Antibody substitutions at the surface of ferredoxin III

The target is ferredoxin III from Alphaproteobacteria: MSSFKTRDGTDYTPLYLTDINGATCIGCGRCFKVCPQSVMTLYGVDEAGEVLGIVTEDDDDDFDGELNRKIMKVEHPGACIGCNACARVCPKNCQTHVPAGELAA

The starting binder is an antibody Fv: VH: QVQLVQSGAEVKKPGASVKVSCKAFGYTVTDDFAHWVRQAPGQGLEWVGWINYNDGKTNYAQKFQGRVTMTRDTSISTAYMELSRLRSDDTAVYYCARARGDTIYFDIWGQGTMVTVSS VL: DIQMTQSPSSVSASVGDRVTIACRASESMDDDLNWYQQRPGKAPQLLIYADDKLQSGVPSRFSGSGSGTDFTLTINSLQPEDFATYYCQQDFYKPWTFGGGTKLEIK

Modelled complex:
């Protein structure tokens, strides 16, 4: 297991985001807002759960009335630095994080 | 139409454990979160943690980590909170509260369960 | 943890008065603040969620406002049934935390 340290030498373990449970996600966008590395993308989905497209803050698109709800997806897992900020703000515990040493195994 | 009914008051000695139940009536609980909030006599409210009815996953306030266990039985629409190694400062009314699967705030509260810890 | 500081701790007012209760967060938040009313001997009940949104069935004399660190609950035209303790609560950073409460006494 690799040793990771803060600037003053305190040990820490990165916790990498590996999955978001779309069934529990409420599309609040908090995890996207706090992520420094663009790991996640917010999608609009229809009533059947099929992806309609990407949702951005400047986009009023309701996908011709098909928009049912929004879900966050892990888009670029390799960009994750393991800061765990997304877990601190997730109100529905929909995320899975794996410690750095366990991914390397 | 919708309500949460909690188990009755408990009197415990320091070092013991208590388990409080919270039964939901008037709706299906499979997508909801059960939250637990406590209130010491004459004091404010303190969040203890939650359990997701769907998958049983929990999140506890750090202060209670290692002493609290939350469980649920969806077949009887009931959530449980067990607090161990009780201290006198755990004396409080313990509330369960609902957050719907699509909300964050607590829209329905149980009546509260008084837990008294005294020697 | 985010500390929520409510003021005043208690207030006395007359029926028909306008009352304002303040809640300040130790860290900046968006609109992730809720208000609860607790009548003596009863469980809390939700009044306001997401800073300024009124829960179904709550009278329109209740309103919320604020952002960042400073939030207020306003009661216009105070009624006798508004005698209670009021709590703010943040739901942005876990653990979720409540203010210390404001006891409203009707003169």
């Amino acid at each position: 297991m690799s040793s990771f340290k803060t600037r003053d030498g305190t040990d820490y373990t990165p916790l990498y985001l590996t999955d978001i449970n779309g069934a529990t996600c409420i599309g609040c966008g908090r995890c996207f807002k706090v992520c420094p590395q663009s790991v996640m993308t917010l999608y609009g989905v229809d009533e059947a759960g099929e992806v309609l497209g990407i949702v951005t803050e400047d986009d009023d698109d309701d996908f011709d009335g098909e928009l049912n709800r929004k879900i966050m997806k892990v888009e670029h897992p390799g960009a994750c630095i393991g800061c765990n900020a997304c877990a601190r703000v997730c109100p529905k515990n929909c995320q899975t994080h794996v410690p750095a040493g366990e991914l390397a195994a | 139409q919708v309500q949460l009914v909690q188990s009755g008051a408990e009197v415990k000695k320091p070092g013991a454990s208590v388990k409080v139940s919270c039964k939901a009536f008037g709706y299906t609980v499979t997508d909801d979160f059960a939250h637990w909030v406590r209130q010491a006599p004459g004091q404010g409210l303190e969040w203890v943690g939650w359990i997701n009815y769907n998958d049983g996953k929990t999140n506890y306030a750090q202060k209670f980590q290692g002493r609290v266990t939350m469980t649920r039985d969806t077949s009887i629409s009931t959530a449980y909170m067990e607090l161990s190694r009780l201290r006198s400062d755990d004396t409080a009314v313990y509330y369960c509260a609902r957050a719907r699967g699509d909300t964050i705030y607590f829209d329905i509260w149980g009546q509260g369960t008084m837990v008294t810890v005294s020697s | 943890d985010i500390q929520m500081t409510q003021s005043p701790s208690s207030v006395s007012a007359s029926v028909g008065d306008r009352v304002t209760i303040a809640c300040r967060a130790s860290e900046s938040m968006d609109d992730d603040l809720n208000w609860y009313q607790q009548r003596p001997g009863k469980a809390p009940q939700l009044l306001i969620y997401a800073d300024d949104k009124l829960q179904s069935g709550v009278p329109s004399r209740f309103s919320g406002s604020g952002s960042g660190t400073d939030f207020t609950l306003t009661i216009n035209s105070l009624q006798p049934e508004d005698f209670a303790t009021y709590y703010c609560q943040q739901d942005f950073y876990k653990p979720w935390t409540f203010g210390g409460g404001t006891k409203l006494e009707i003169k």

The site comprises helical residues R30, K33, V34, A87, R88 and V89, and loop residues T24, I26, C90, P91, K92 and N93. Binder residues are marked HC or LC for heavy or light chain, target residues carry no prefix, and numbering runs sequentially along each chain. All structures and binding outcomes here are computed, not measured.

LC F92 rests against the target's R30 and V89. Is tighter or looser binding predicted after LC F92P?

Far looser, so the starting design remains the incumbent, the best design so far. The variant cannot be placed reliably on the target. Proline removes the aromatic surface and constrains the backbone, and either could be responsible.

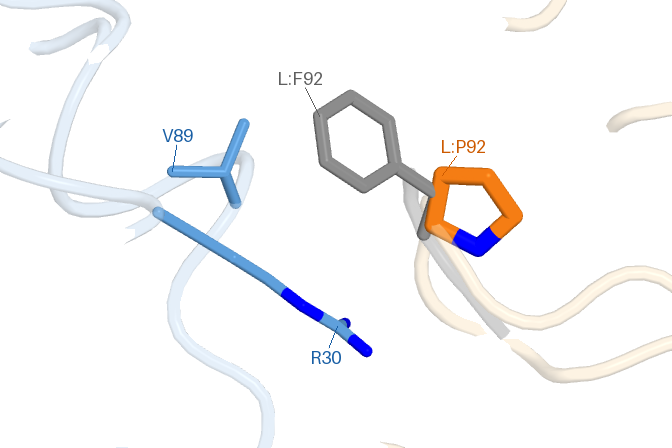
LC F92P is shown by R30 and V89, with the old side chain gray, the new one orange and target residues blue. Here and below, any dashes link polar atoms that lie close in one sampled model; the text follows the consensus of the predictions, so the two can differ.

HC F33 lies against K92. How would HC F33Q change the binder's engagement with the target?

It leaves predicted engagement about the same, and the incumbent stays. Glutamine still touches K92 and adds a hydrogen bond to it, while HC K57 bonds to the backbone of Q95 and the HC G101 backbone to K92. These polar contacts may simply offset the lost ring.

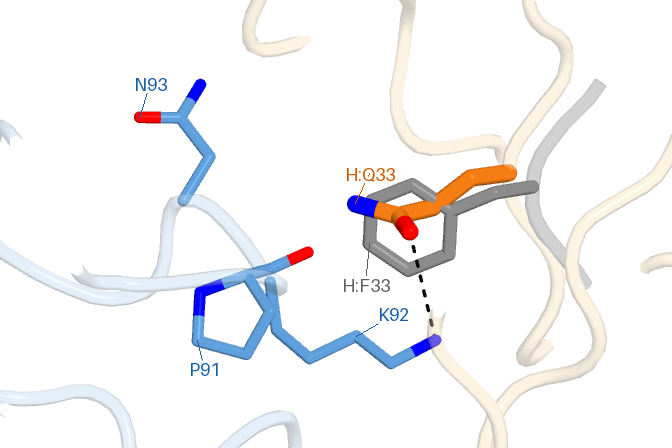
HC F33Q is shown with the target's P91, K92 and N93.

HC I104 contacts I26 and P91, while LC D91 holds R30 through a salt bridge and a backbone hydrogen bond. What is the binding outcome of HC I104K with LC D91Q?

A large predicted reduction, and neither is kept. No dependable bound arrangement emerges. Adding a positive charge and removing a negative one near R30 is plausibly unfavorable, though the two effects cannot be separated.

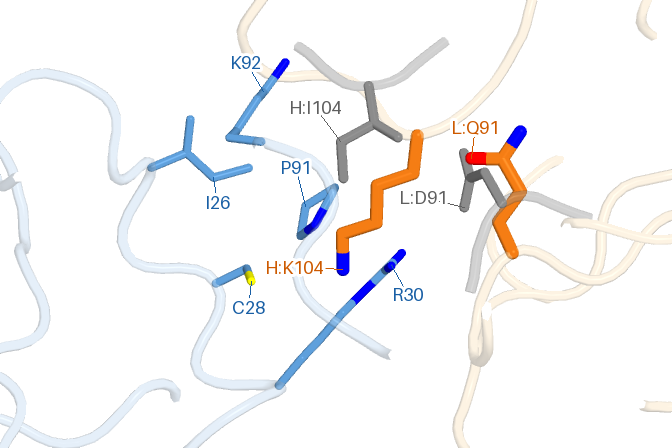
HC I104K and LC D91Q are shown with the target's I26, C28, R30, P91 and K92.

The backbone of HC T103 hydrogen-bonds to K92, and LC F92 meets R30 and V89. How should a variant with HC T103E and LC F92D rank against the incumbent?

Far below it in predicted binding, with an uncertain position on the target. Extra acidic groups are not automatically favored at this basic site. Losing the LC F92 ring would also fit the proline result, but HC T103E may contribute.

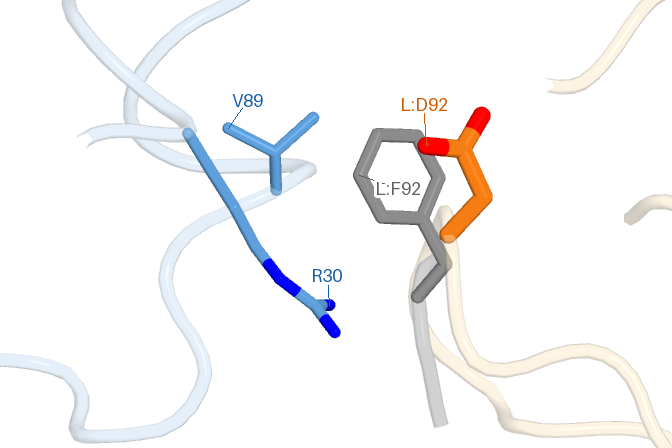
LC F92D is shown with the target's R30 and V89.

HC W50 covers P91, K92 and N93, and HC K57 only grazes N93. Does HC W50M with HC K57H leave binding unchanged?

No, predicted binding goes down, and the pair is dropped. The modelled complex is too uncertain to reveal new contacts. Methionine may be a poor replacement for tryptophan's broad face, although this trial isolates neither substitution.

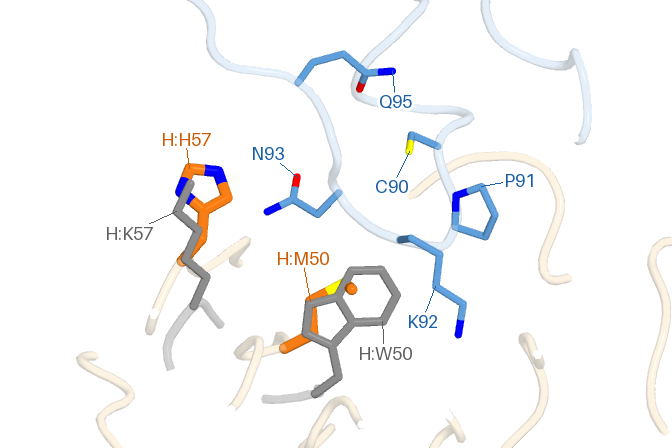
HC W50M and HC K57H are shown with the target's C90, P91, K92, N93 and Q95.

HC D102 makes marginal contact with I26, and LC Y93 leans on R88 and V89. Is binding tighter or looser after HC D102V with LC Y93E?

Much looser in the prediction, so the incumbent holds. There is no trustworthy geometry to inspect. Glutamate could attract R88 but probably covers V89 less well than a ring does, and the valine's share is unknown.

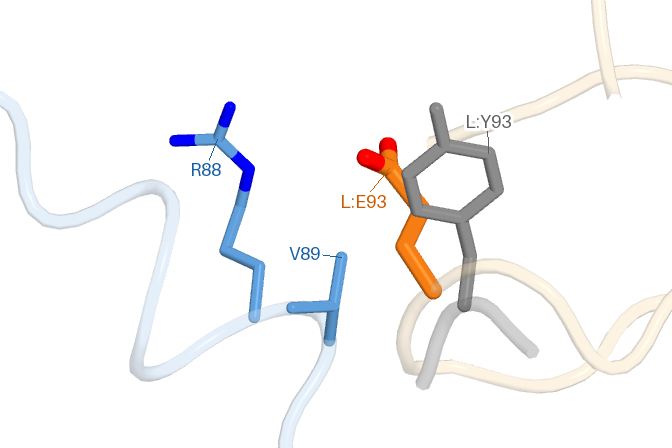
LC Y93E is shown with the target's R88 and V89.

HC F33 still sits against K92. How would HC F33Y change engagement with the target?

It greatly strengthens predicted engagement, and this variant becomes the incumbent. Tyrosine keeps the K92 contact and reaches N93, hydrogen-bonding to its side chain and backbone. HC N52 and HC K57 also settle against N93, and HC D55 hydrogen-bonds to it. The likely advantage over glutamine is that tyrosine adds a polar group while retaining the ring.

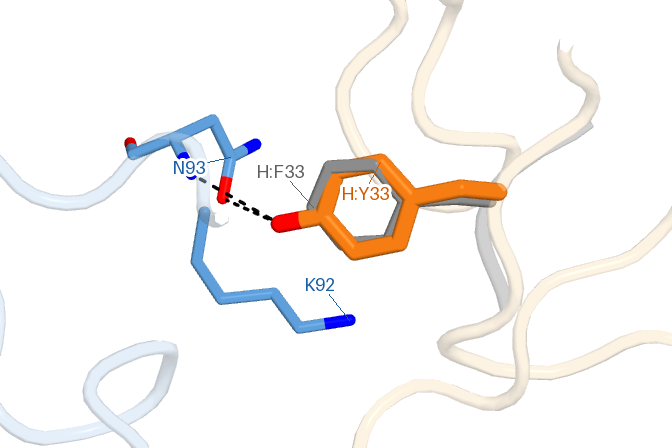
HC F33Y is shown with the target's K92 and N93.

HC A99 has no consistent contact with the target. What is the binding outcome of HC A99D?

A predicted reduction, leaving the incumbent in place. The aspartate forms a salt bridge with K92, so the contacts alone do not explain the decline. In these surroundings, stripping water from the carboxylate may cost more than the bridge returns.

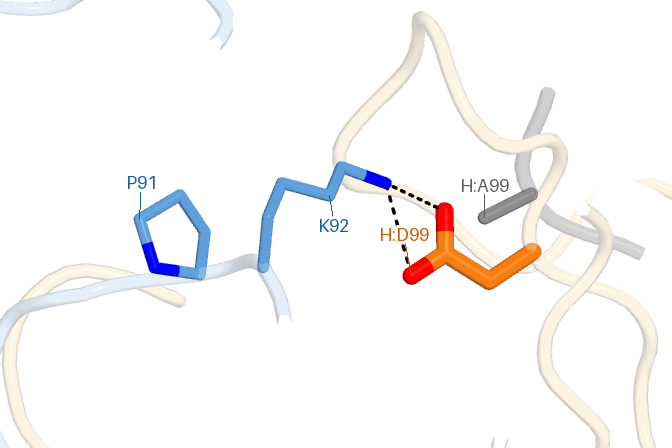
HC A99D is shown with the target's P91 and K92.

In the incumbent, HC A99 lacks a steady partner, and HC I104 is the residue first seen against I26 and P91. Where should HC A99D combined with HC I104T rank?

Above the incumbent in predicted binding, and both substitutions are carried forward. HC D99 again pairs with K92, while HC T104 touches P91 and hydrogen-bonds to R30. HC W50 gains a bond to the P91 backbone. HC Y33 loses its N93 contacts, but HC N59 now touches that residue and LC K94 hydrogen-bonds to it.

Since HC A99D alone lowers predicted binding, threonine makes the difference in this background. Its smaller, polar side chain may help the loop accommodate the aspartate. Its effect without HC D99 is untested.

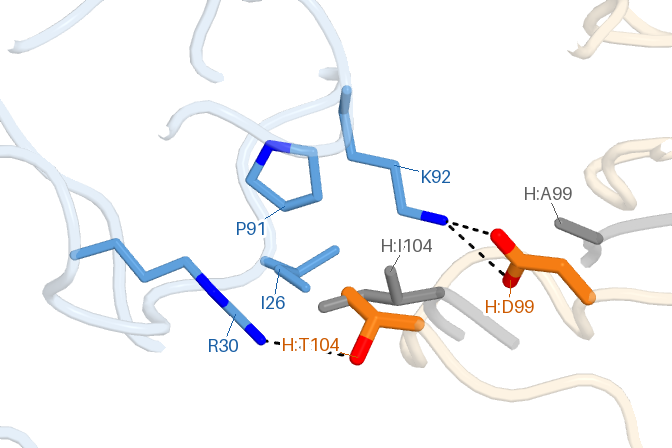
HC I104T and HC A99D are shown with the target's I26, R30, P91 and K92.

HC Y33 now rests on K92. Does HC Y33W leave binding unchanged?

No, predicted binding falls sharply, and tyrosine stays. Tryptophan touches T24 as well as K92, but HC W50 loses its bond to the P91 backbone and HC N59 no longer lies against N93. The larger ring probably disturbs the fit of its neighbors.

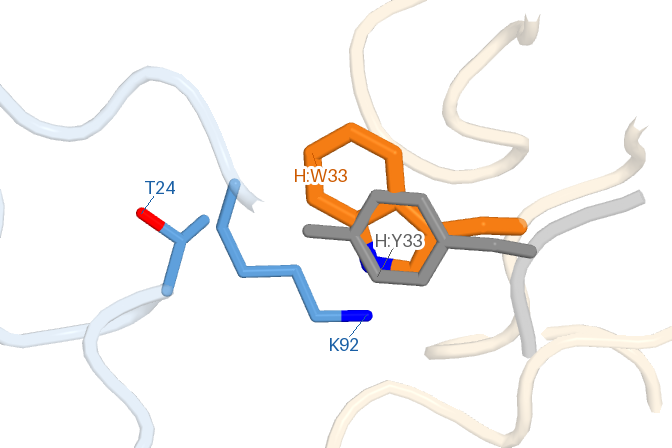
HC Y33W is shown with the target's T24 and K92.

LC K94 hydrogen-bonds to N93 and to the backbones of A87 and C90, and its own backbone pairs with that of R88. Is binding tighter or looser after LC K94Y?

Looser, as modelled, so lysine is retained. Tyrosine keeps the R88 and C90 bonds and adds contact with both residues, but gives up A87 and N93. Also lost are the HC W50 bond to P91 and the packing of HC N59 against N93 and LC F92 against V34. A rigid, neutral ring seems unable to reproduce the reach of lysine's charged tip.

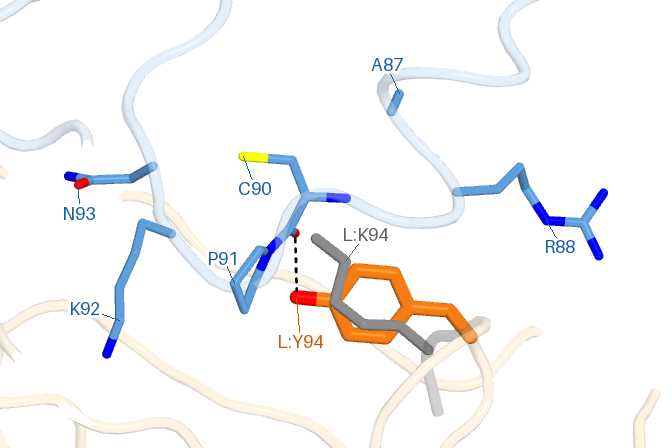
LC K94Y is shown with the target's A87, R88, C90, P91, K92 and N93.

HC N52 only brushes T24. How would HC N52Q change engagement with the target?

It leaves predicted engagement essentially unchanged and is not adopted. The longer amide likewise just skims T24, suggesting that this peripheral position has room for either side chain.

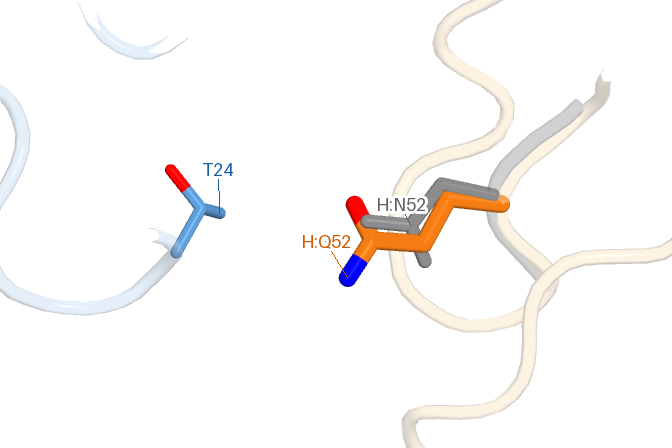
HC N52Q is shown with the target's T24.

LC D30 forms a salt bridge with K33 but lies near the target's like-charged E57, and LC Y93 contacts R88 and V89. What is the binding outcome of LC D30F with LC Y93R?

No meaningful shift is predicted, and the incumbent stands. LC F30 lies against K33, and LC R93 preserves contact with R88 and V89. Relief of repulsion may balance the lost bridge, while arginine's long side chain may stand in for the ring. The substitutions could also have opposing effects.

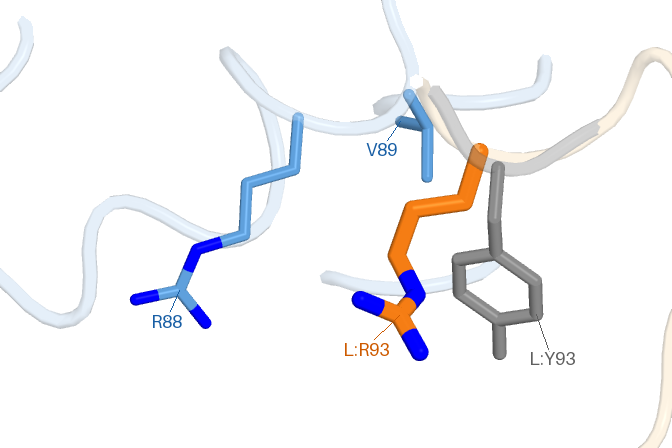
LC Y93R is shown with the target's R88 and V89.

LC K94 still bonds to A87, R88, C90 and N93. How should LC K94R rank against the incumbent?

Far below it in predicted binding. Arginine maintains bonds to A87, C90 and N93, but the backbone pairing with R88 disappears. So does the packing of HC N59 against N93 and LC F92 against V34, as with tyrosine. Charge alone appears insufficient, and the bulkier end group may shift the loop.

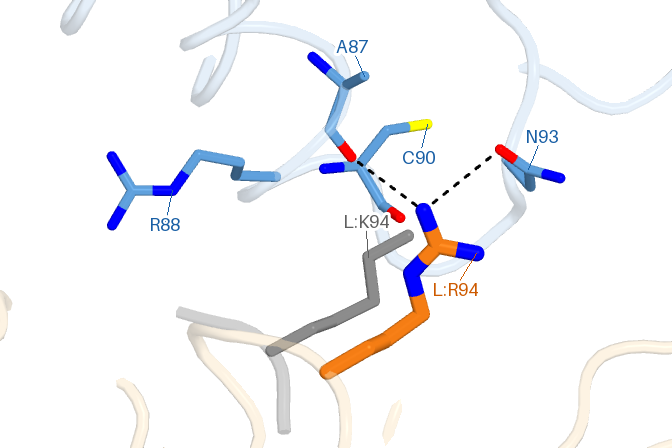
LC K94R is shown with the target's A87, R88, C90 and N93.

LC M29 makes no sustained contact with the target. Does LC M29V leave binding unchanged?

No, predicted binding goes up, and the variant becomes the incumbent. Valine has no steady target contact either, but neighboring LC D30 now nestles against K33. The effect is presumably indirect, perhaps through the shape of the loop.

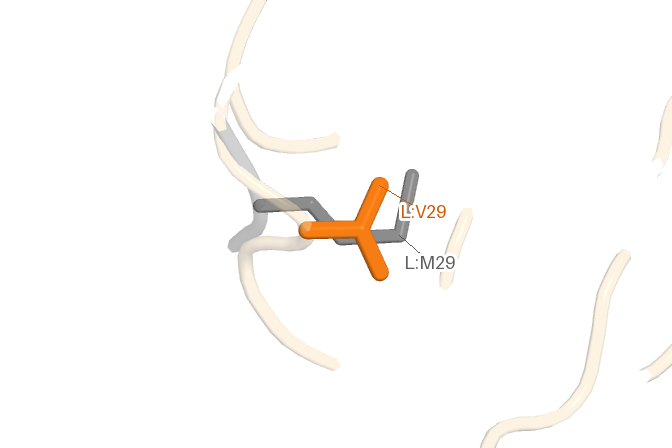
LC M29V is shown, with no target residue near enough to draw.

The best design overall carries HC F33Y, HC A99D, HC I104T and LC M29V. Its interface is confidently modelled, and it ranks far above the start in predicted binding.

Its sequence is: VH: QVQLVQSGAEVKKPGASVKVSCKAFGYTVTDDYAHWVRQAPGQGLEWVGWINYNDGKTNYAQKFQGRVTMTRDTSISTAYMELSRLRSDDTAVYYCARDRGDTTYFDIWGQGTMVTVSS VL: DIQMTQSPSSVSASVGDRVTIACRASESVDDDLNWYQQRPGKAPQLLIYADDKLQSGVPSRFSGSGSGTDFTLTINSLQPEDFATYYCQQDFYKPWTFGGGTKLEIK

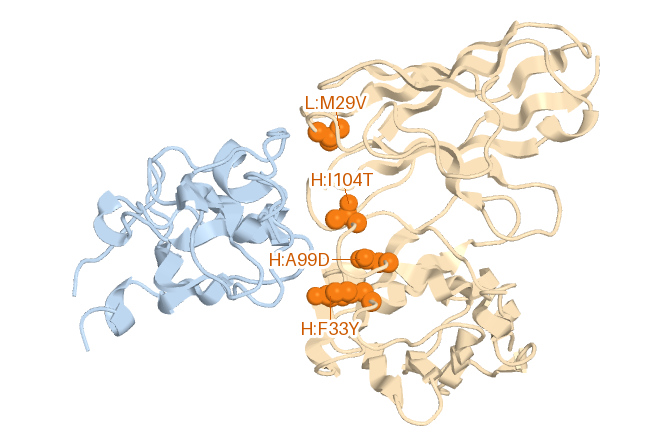
The whole final complex is shown with the target pale blue, the binder pale orange and side chains that differ from the start as orange spheres.

The predictions favor a binder that covers the target's P91 to N93 loop with the rings of HC Y33, HC W50 and LC W96. At HC 33, tyrosine is preferred to phenylalanine, glutamine or tryptophan. Acidic LC D32 and LC D91 meet R30, while HC D99 meets K92 and is favored in combination with the small, polar HC T104. Aromatic LC F92 spans R30, V34 and V89, and slender LC K94 reaches the target's backbone from A87 to C90. Behind the interface, valine is preferred to methionine at LC 29.

There is some latitude at HC 52, and at LC 30 and LC 93 changed together. The predictions argue against extra bulk at HC 33 or LC 94 and against losing the ring at LC 92. Paired substitutions also cast doubt on lysine at HC 104, methionine at HC 50, a neutral LC 91 and an acidic LC 93. Complementary charge appears to help only where the surrounding side chains fit.